# Substitutions in an antibody Fv against a corrinoid protein

The target was the B12-binding domain of the trimethylamine corrinoid protein from Methanosarcina barkeri.

Target sequence: LGTVAIGTIEGDIHSIGKDIVASMLNIAGFKVVDLGRDVPINTFVEKVKELKPQVVASSALMTTTMVNQIQIEEQLKEAGVRDQVKTMVGGAPVTQDWADKIGADIYGESANDAVAKVKAALNV

Starting Fv: VH: EVQLVQSGAEVKKPGSSVKVSCKASGGKFILYVFSWVRQAPGQGLEWMGGILPIIDTTNYAQKFQGRVTITADESTSTAYMELSSLRSEDTAVYYCARQSILKLEKEKNAGSWGQGTLVTVSS VL: NFMLTQPHSVSESPGKTVTISCTRSSGNVGSNDVYWYQQRPGSAPTTVIYRNTNRPSGVPDRFSGSIDSSSNSASLTISGLKTEDEADYYCQSDTDDPVARVFGGGTKLTVL

Backbone model:
């Protein structure tokens, strides 16, 4: 169905919510590349270049680390690869309004919601 | 390439309040951290507090906690600092400054300063 | 919570090199980005170094910034000193809070 790269944002060591999303995407038939937690911003960009995934996703559990999700958007644009990938954001403090403000393509409110929205964004 | 324009000088009596404005132009307003920094005559720069509008978060230096209120109005691209219970020691030039939170935006991350607002507190 | 300590004043002759230190009291100086501001009398500060080592457009390359983990300090180095460099210089560090900032006490540079 497609490839999803997913990790917890730099500065954030929480993994349980991200792991649930990754498992549910895998069960739904996506190839999931789990980047882990406290993932440096540039690692997200490098994996987009390397893997050419359809979706790159970041999770944040704290408002202070959530701010780093915009850095993924900036660095994908700087690398010239923003248009070849859909970005997804999620995590406890993350909202649809935040996703809209930073220019992310997908807001995953829950693991089930994330799977449904990834399918919709990729027309699968 | 961004201009920060502050409101004009003010003369205040002890015990009153002052509200200084900082109108920003250029860039996306909510993506900047706005800081308020004051400088008393002959003294150094003293950080008072700041705001990051995109997450609606403020932080105040402990010295000013309870007397300072920092707000932002996205619709007018203006940050505000209000200092209450003024005393003669609050006589200073009050600066606003902003820095983009986007690290790759070189000049915008390097930031810029307003022209300063002289507040004189005298009886 | 940490403090940044700068020397109160430094002086040096035109053409020479000066280094202004900015020592962090706790935690690692490299954990948060350091900025340097120049302030001439009667004027607002301007940025001469951002994120430790970078110069904004228009700042001469004789201004440089550095980080030294062994002394837990940042430094501003000005080579080829000119009389126009006479000013106050402030270091400022980011913190782990996206809004909070820490300023050094400032250094008066005199060019004799």
């Amino acid at each position: 169905l497609g490839t999803v790269a997913i990790g917890t944002i730099e500065g954030d060591i929480h993994s349980i919510g991200k792991d649930i999303v990754a498992s549910m995407l895998n069960i739904a038939g996506f190839k999931v590349v789990d980047l882990g937690r406290d993932v440096p911003i540039n690692t997200f960009v490098e994996k987009v270049k390397e893997l050419k995934p359809q979706v790159v996703a970041s999770s944040a559990l704290m408002t202070t680390t959530m701010v780093n999700q915009i850095q993924i958007e900036e660095q994908l644009k700087e690398a010239g690869v923003r248009d070849q990938v859909k970005t997804m954001v999620g995590g406890a403090p993350v909202t649809q309004d935040w996703a809209d403000k930073i220019g992310a393509d997908i807001y995953g409110e829950s693991a089930n919601d994330a799977v449904a929205k990834v399918k919709a964004a990729l027309n699968v | 390439e961004v201009q920060l324009v502050q409101s004009g000088a003010e003369v205040k009596k002890p015990g009153s309040s002052v509200k200084v404005s900082c109108k920003a132009s250029g860039g996306k307003f909510i993506l900047y951290v706005f800081s308020w920094v004051r400088q008393a005559p002959g003294q150094g720069l003293e950080w008072m507090g700041g705001i990051l509008p995109i997450i609606d978060t403020t932080n105040y230096a402990q010295k000013f906690q309870g007397r300072v209120t920092i707000t932002a109005d996205e619709s007018t691209s203006t940050a505000y600092m209000e200092l209450s219970s003024l005393r003669s020691e609050d006589t200073a030039v009050y600066y606003c400054a902003r820095q983009s939170i986007l690290k790759l935006e070189k000049e915008k991350n390097a930031g810029s300063w307003g022209q300063g607002t002289l507040v004189t507190v005298s009886s | 919570n940490f403090m940044l300590t700068q020397p109160h004043s430094v002086s040096e002759s035109p053409g020479k090199t000066v280094t202004i230190s900015c020592t962090r009291s706790s935690g690692n100086v490299g954990s948060n980005d350091v900025y340097w501001y120049q302030q001439r009398p009667g004027s607002a500060p301007t940025t001469v170094i951002y994120r430790n080592t970078n110069r904004p457009s228009g700042v001469p390359d004789r201004f440089s910034g550095s980080i030294d983990s062994s002394s837990n300090s940042a430094s501003l180095t000005i080579s080829g000193l000119k009389t126009e460099d006479e000013a106050d210089y402030y270091c400022q560090s980011d913190t782990d809070d996206p809004v909070a900032r820490v300023f050094g006490g400032g250094t008066k540079l005199t060019v004799l």

The site lay on target helices and comprised T63, T64, M66, V67, I70, Q71, E74, Q75, E78, W98, K101 and I102. Binder residues are marked HC (heavy chain) or LC (light chain) and numbered sequentially along each chain; unmarked residues belong to the target. All structures and outcomes here were predicted by a model and remain unverified by experiment.

Each mutant was compared with the baseline, the best design up to that point. The first baseline was the starting Fv, which the model could not place reliably on the target.

## HC I30D and LC P98Y

HC I30D and LC P98Y were evaluated together, and the mutant was predicted to bind more weakly than the baseline. It put an acid in CDR-H1 and an aromatic ring in CDR-L3. Neither design had a dependable pose, so contacts could not explain the difference.

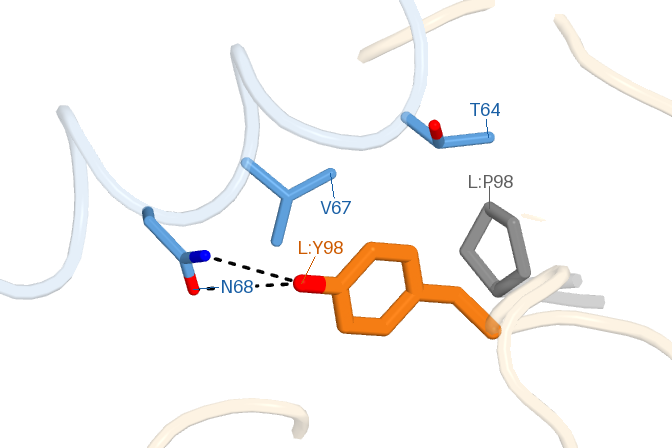
LC P98Y beside target T64, V67 and N68, with the old side chain gray, the new one orange and target residues blue. Throughout, dashed lines are the polar contacts of just the one model drawn; a bond that most other predictions lack is treated as absent in the text.

## HC F34I, HC E107G and LC V34K

As a result of HC F34I, HC E107G and LC V34K, predicted affinity increased. The Fv now took a defined pose, although none of the new residues touched the target consistently. The benefit may have been indirect, perhaps through loop shape, and could not be assigned to one substitution. This mutant became the baseline.

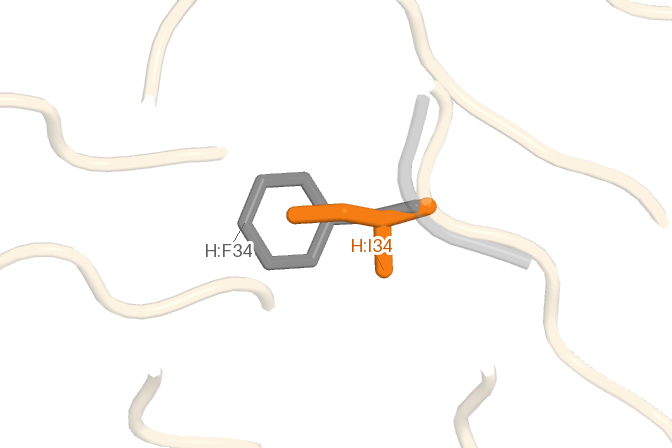
HC F34I, with no target residue near enough to be drawn.

## HC E105K and LC P98L

With HC E105K and LC P98L, modelled binding probably went down. HC K105 made a backbone hydrogen bond with E78, where the glutamate had made no lasting contact, and LC L98 packed against V67 instead of the proline's partner, T64. HC K106 also bonded to E78, but HC L102 lost I70, HC K103 lost its packing on Q71, and HC K28 approached the like-charged K77. These costs may have outweighed the gains, and the baseline was kept.

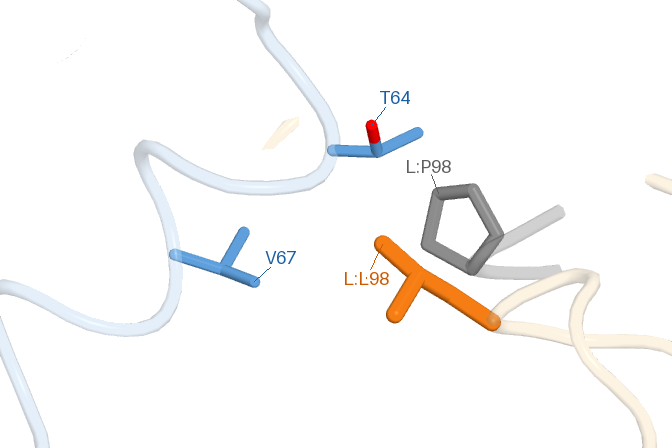
LC P98L with target T64 and V67.

## HC I34F and LC P98L

The mutant carrying HC I34F and LC P98L was predicted to bind far more weakly than the baseline. HC I34 had made no steady contact, while LC P98 had rested on T64. With both side chains enlarged, the Fv had no reliable pose from which to read a cause. The pair was set aside.

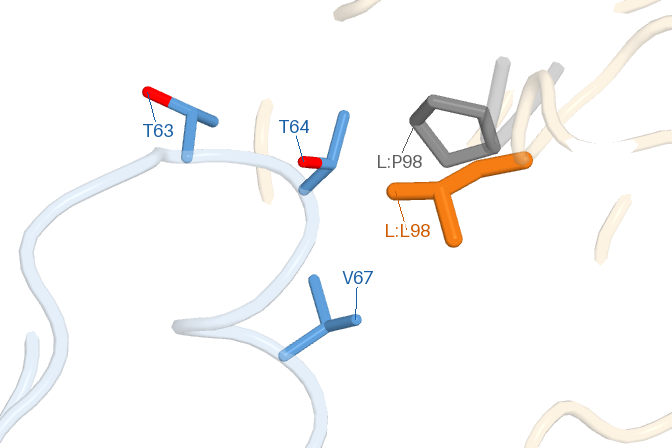
LC P98L near target T63, T64 and V67.

## HC L31Y and HC E105K

After HC L31Y and HC E105K, predicted affinity roughly held. The tyrosine packed on I70 as the leucine had, and HC K105 added a backbone hydrogen bond with E78. Elsewhere, HC I30 reached K101, HC I54 reached I70, and HC E74 formed a salt bridge with target K101. However, HC I55 lost its packing on W98, HC L102 on I70 and HC K103 on Q71. Gains and losses apparently cancelled, and the baseline stood.

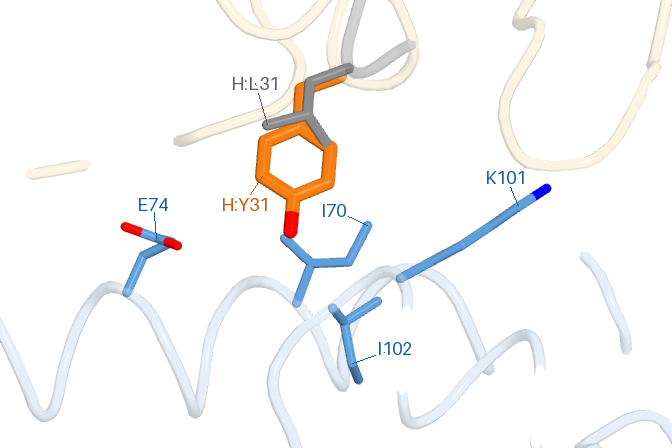
HC L31Y among target I70, E74, K101 and I102.

## HC L31Y, HC G111A and LC P56S

Computed binding went down with HC L31Y, HC G111A and LC P56S. Of the replaced residues, only HC L31 had held a steady contact, with I70. The mutant could not be placed with confidence, leaving the cause unclear, and it was not retained.

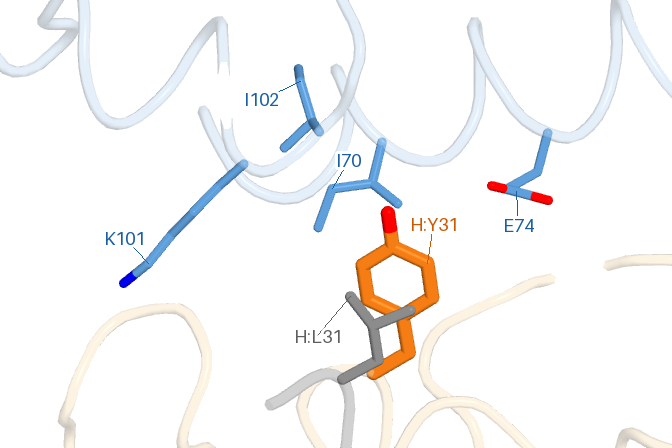
HC L31Y with target I70, E74, K101 and I102.

## HC L31V and HC I101H

When HC L31V and HC I101H were evaluated, predicted binding was far weaker than that of the baseline. HC L31 had packed on I70, and HC I101 had made a backbone hydrogen bond with Q71. A shorter valine might have fallen short of I70, or the polar histidine might have disturbed CDR-H3, but the mutant's pose was too uncertain to tell. Neither was kept.

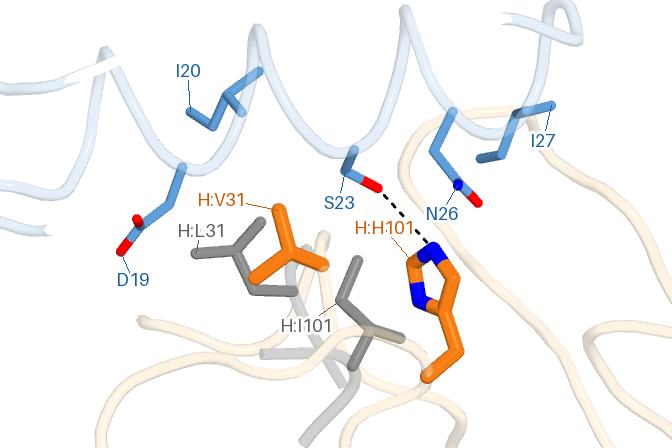
HC I101H and HC L31V, with the old binder laid onto the new pose, beside target D19, I20, S23, N26 and I27.

## HC I54L and HC L102H

As a result of HC I54L and HC L102H, predicted affinity decreased sharply. HC I54 had lain against W98, and HC L102 against I70 and E74; the mutant had no settled pose. Altered branching at the first position or added polarity at the second could have spoiled this packing. The baseline remained.

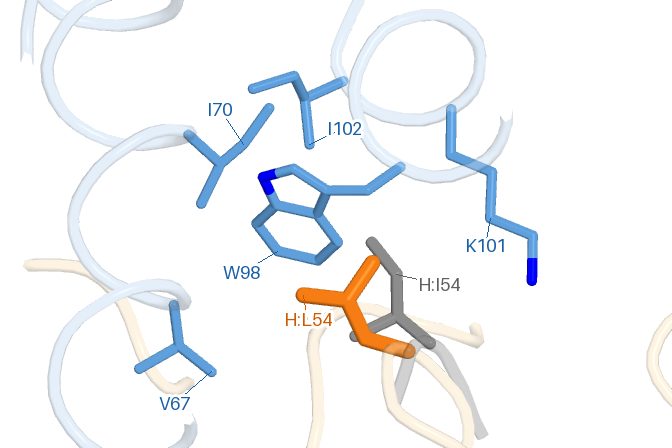
HC I54L amid target V67, I70, W98, K101 and I102.

## HC K28Q, HC I54V and HC I55N

With HC K28Q, HC I54V and HC I55N, modelled binding fell steeply. HC K28 had only grazed K101, whereas HC I54 had packed on W98 and HC I55 on T63, V67 and W98. A polar asparagine on this largely hydrophobic patch was a plausible cause, though it was not tested alone. The mutant lacked a trustworthy pose and was dropped.

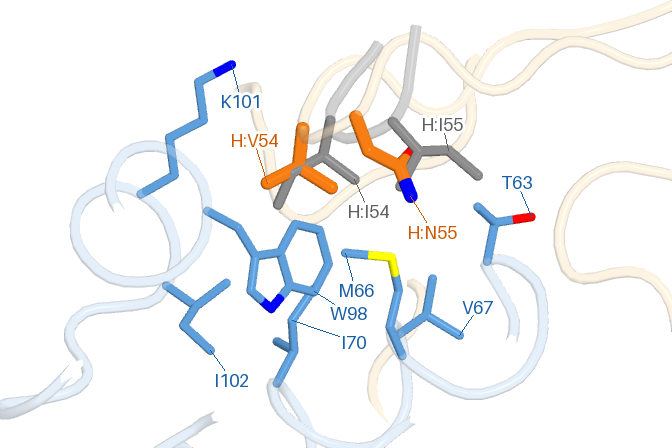
HC I55N and HC I54V with target residues including T63, V67, I70 and W98.

## HC I101F and HC L104R

HC I101F and HC L104R gave a mutant expected to bind much more weakly than the baseline. HC I101 had formed a backbone hydrogen bond with Q71, and HC L104 had packed along Q75 and E78. Arginine might have seemed a natural partner for E78, but no convincing pose emerged, perhaps because the bulkier CDR-H3 no longer fitted. The baseline was unchanged.

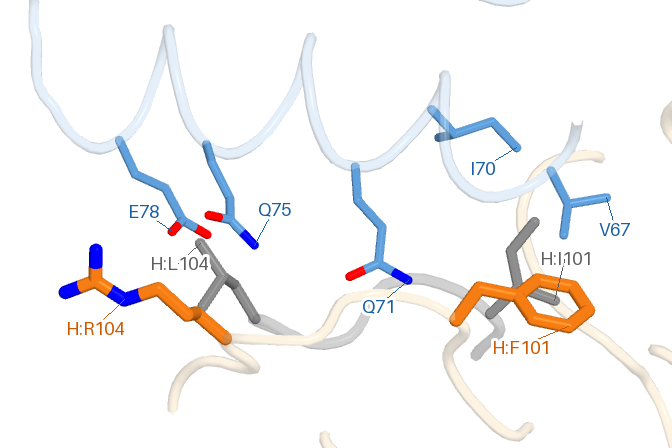
HC L104R and HC I101F with target V67, I70, Q71, Q75 and E78.

## HC L31Y, HC E105K and LC P56S

Following HC L31Y, HC E105K and LC P56S, predicted affinity increased slightly. HC Y31 preserved the packing on I70, and HC K105, unlike the glutamate, both packed on E78 and made a backbone hydrogen bond with it. HC K106 also bonded to E78, while HC I54 gained I70 as HC L102 lost it.

Lysine plausibly suited this acidic neighborhood, yet the two HC substitutions alone had been about neutral. The difference was LC P56S, which presumably acted indirectly, as neither residue there engaged the target. All three entered the baseline.

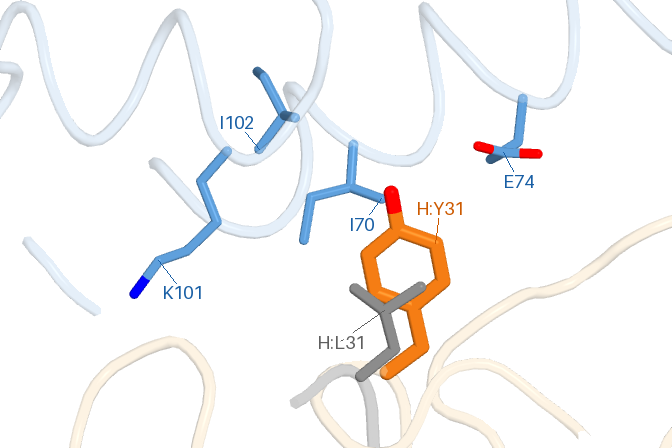
HC L31Y beside target I70, E74, K101 and I102.

## HC I30E and HC I55M

Modelled binding went down with HC I30E and HC I55M. HC position 30 made no stable contact before or after, and the methionine packed on V67 and W98 as the isoleucine had. HC Y31 gained a hydrogen bond to E74, and HC I101 reached V67. However, HC I54 exchanged W98 for K101 and LC P98 left T64, losses that may have mattered more. The mutant was discarded.

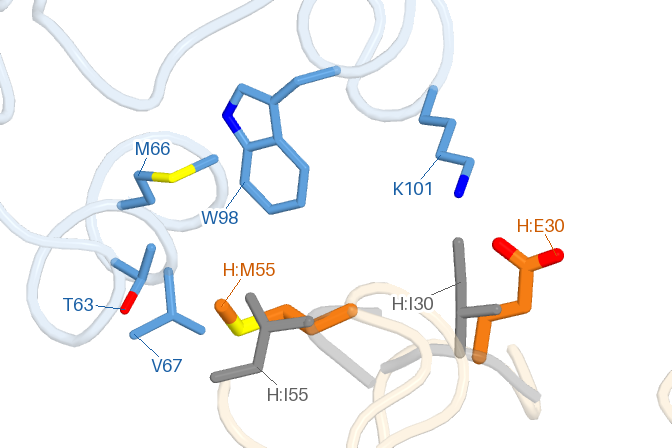
HC I55M and HC I30E with target T63, M66, V67, W98 and K101.

## HC I55H and HC L102S

HC I55H and HC L102S were evaluated, and predicted binding was far weaker than the baseline's. HC I55 had covered V67 and W98, and HC L102 had rested on E74. Both replacements were more polar, which may have undermined that packing, although the mutant could not be positioned reliably. Neither was carried forward.

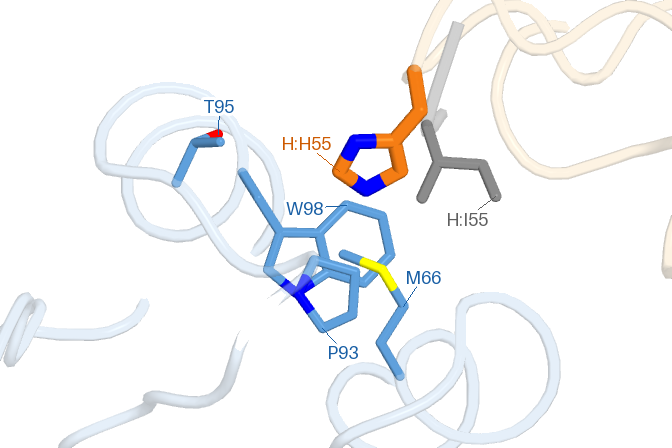
HC I55H, with the old binder laid onto the new pose, near target M66, P93, T95 and W98.

## HC I34F and LC P98L, revisited

As a result of HC I34F and LC P98L, predicted affinity increased. LC L98 kept the proline's contact with T64 and extended to V67, plausibly adding hydrophobic packing, while HC position 34 still made no steady contact. This pair had been strongly unfavorable before HC L31Y, HC E105K and LC P56S were present, so its effect depended on the surrounding sequence. The mutant became the baseline.

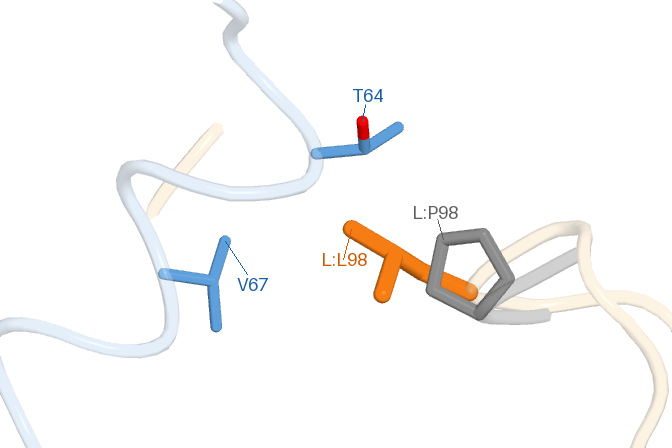
LC P98L beside target T64 and V67.

## HC I54V and LC V29I

With HC I54V and LC V29I, computed binding went up. HC V54 retained the packing on I70 and W98 and added a backbone hydrogen bond with K101, which HC I30 now touched too. The smaller side chain may have let CDR-H2 settle closer, although LC V29I, with no lasting contact before or after, could have helped indirectly. Both were kept.

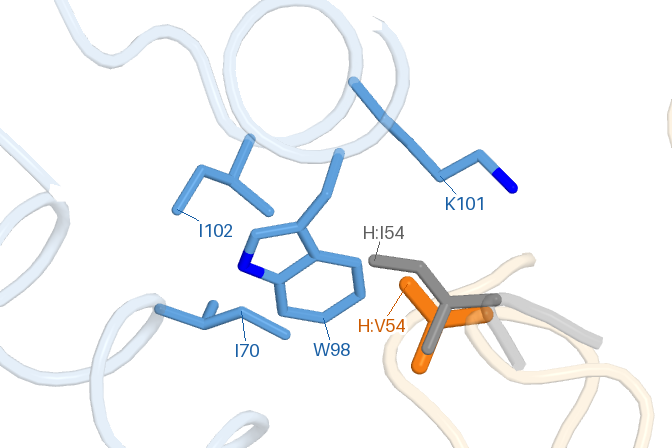
HC I54V with target I70, W98, K101 and I102.

## The resulting design

This last mutant was the best overall and was predicted to bind far better than the start. It carried HC L31Y, HC I54V, HC E105K, HC E107G, LC V29I, LC V34K, LC P56S and LC P98L, with HC position 34 restored to phenylalanine.

Final Fv: VH: EVQLVQSGAEVKKPGSSVKVSCKASGGKFIYYVFSWVRQAPGQGLEWMGGILPVIDTTNYAQKFQGRVTITADESTSTAYMELSSLRSEDTAVYYCARQSILKLKKGKNAGSWGQGTLVTVSS VL: NFMLTQPHSVSESPGKTVTISCTRSSGNIGSNDKYWYQQRPGSAPTTVIYRNTNRSSGVPDRFSGSIDSSSNSASLTISGLKTEDEADYYCQSDTDDLVARVFGGGTKLTVL

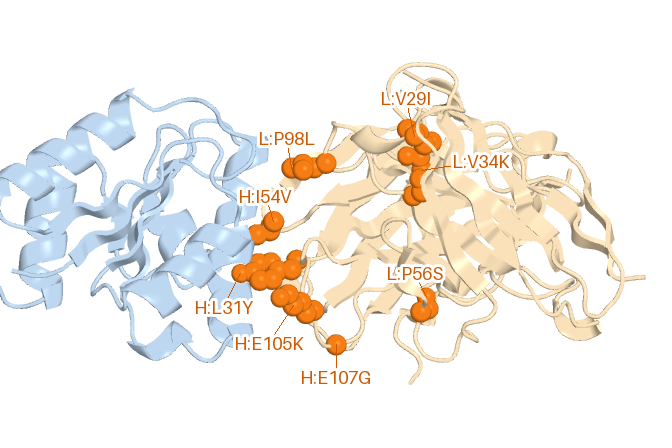
The whole final complex, with the target pale blue, the binder pale orange and side chains that differ from the start as orange spheres.

The predictions favored hydrophobic cover for the patch around V67, I70 and W98. Aliphatic side chains at HC V54, HC I55 and LC L98 supplied it, with HC Y31 spanning I70 and E74. At the edge, HC K28, HC I30 and HC V54 engaged K101.

They also favored a CDR-H3 lying along the polar stretch from Q71 to E78. Backbone hydrogen bonds joined HC I101 to Q71, HC K103 to Q71 and Q75, and the basic HC K105 and HC K106 to E78, while the aliphatic HC L102 and HC L104 provided packing.

The changes to avoid were polar residues at HC 55 or 102, rings at HC 101, arginine at HC 104 and acids at HC 30. Each appeared only in mutants with weaker predicted binding, though always alongside another substitution.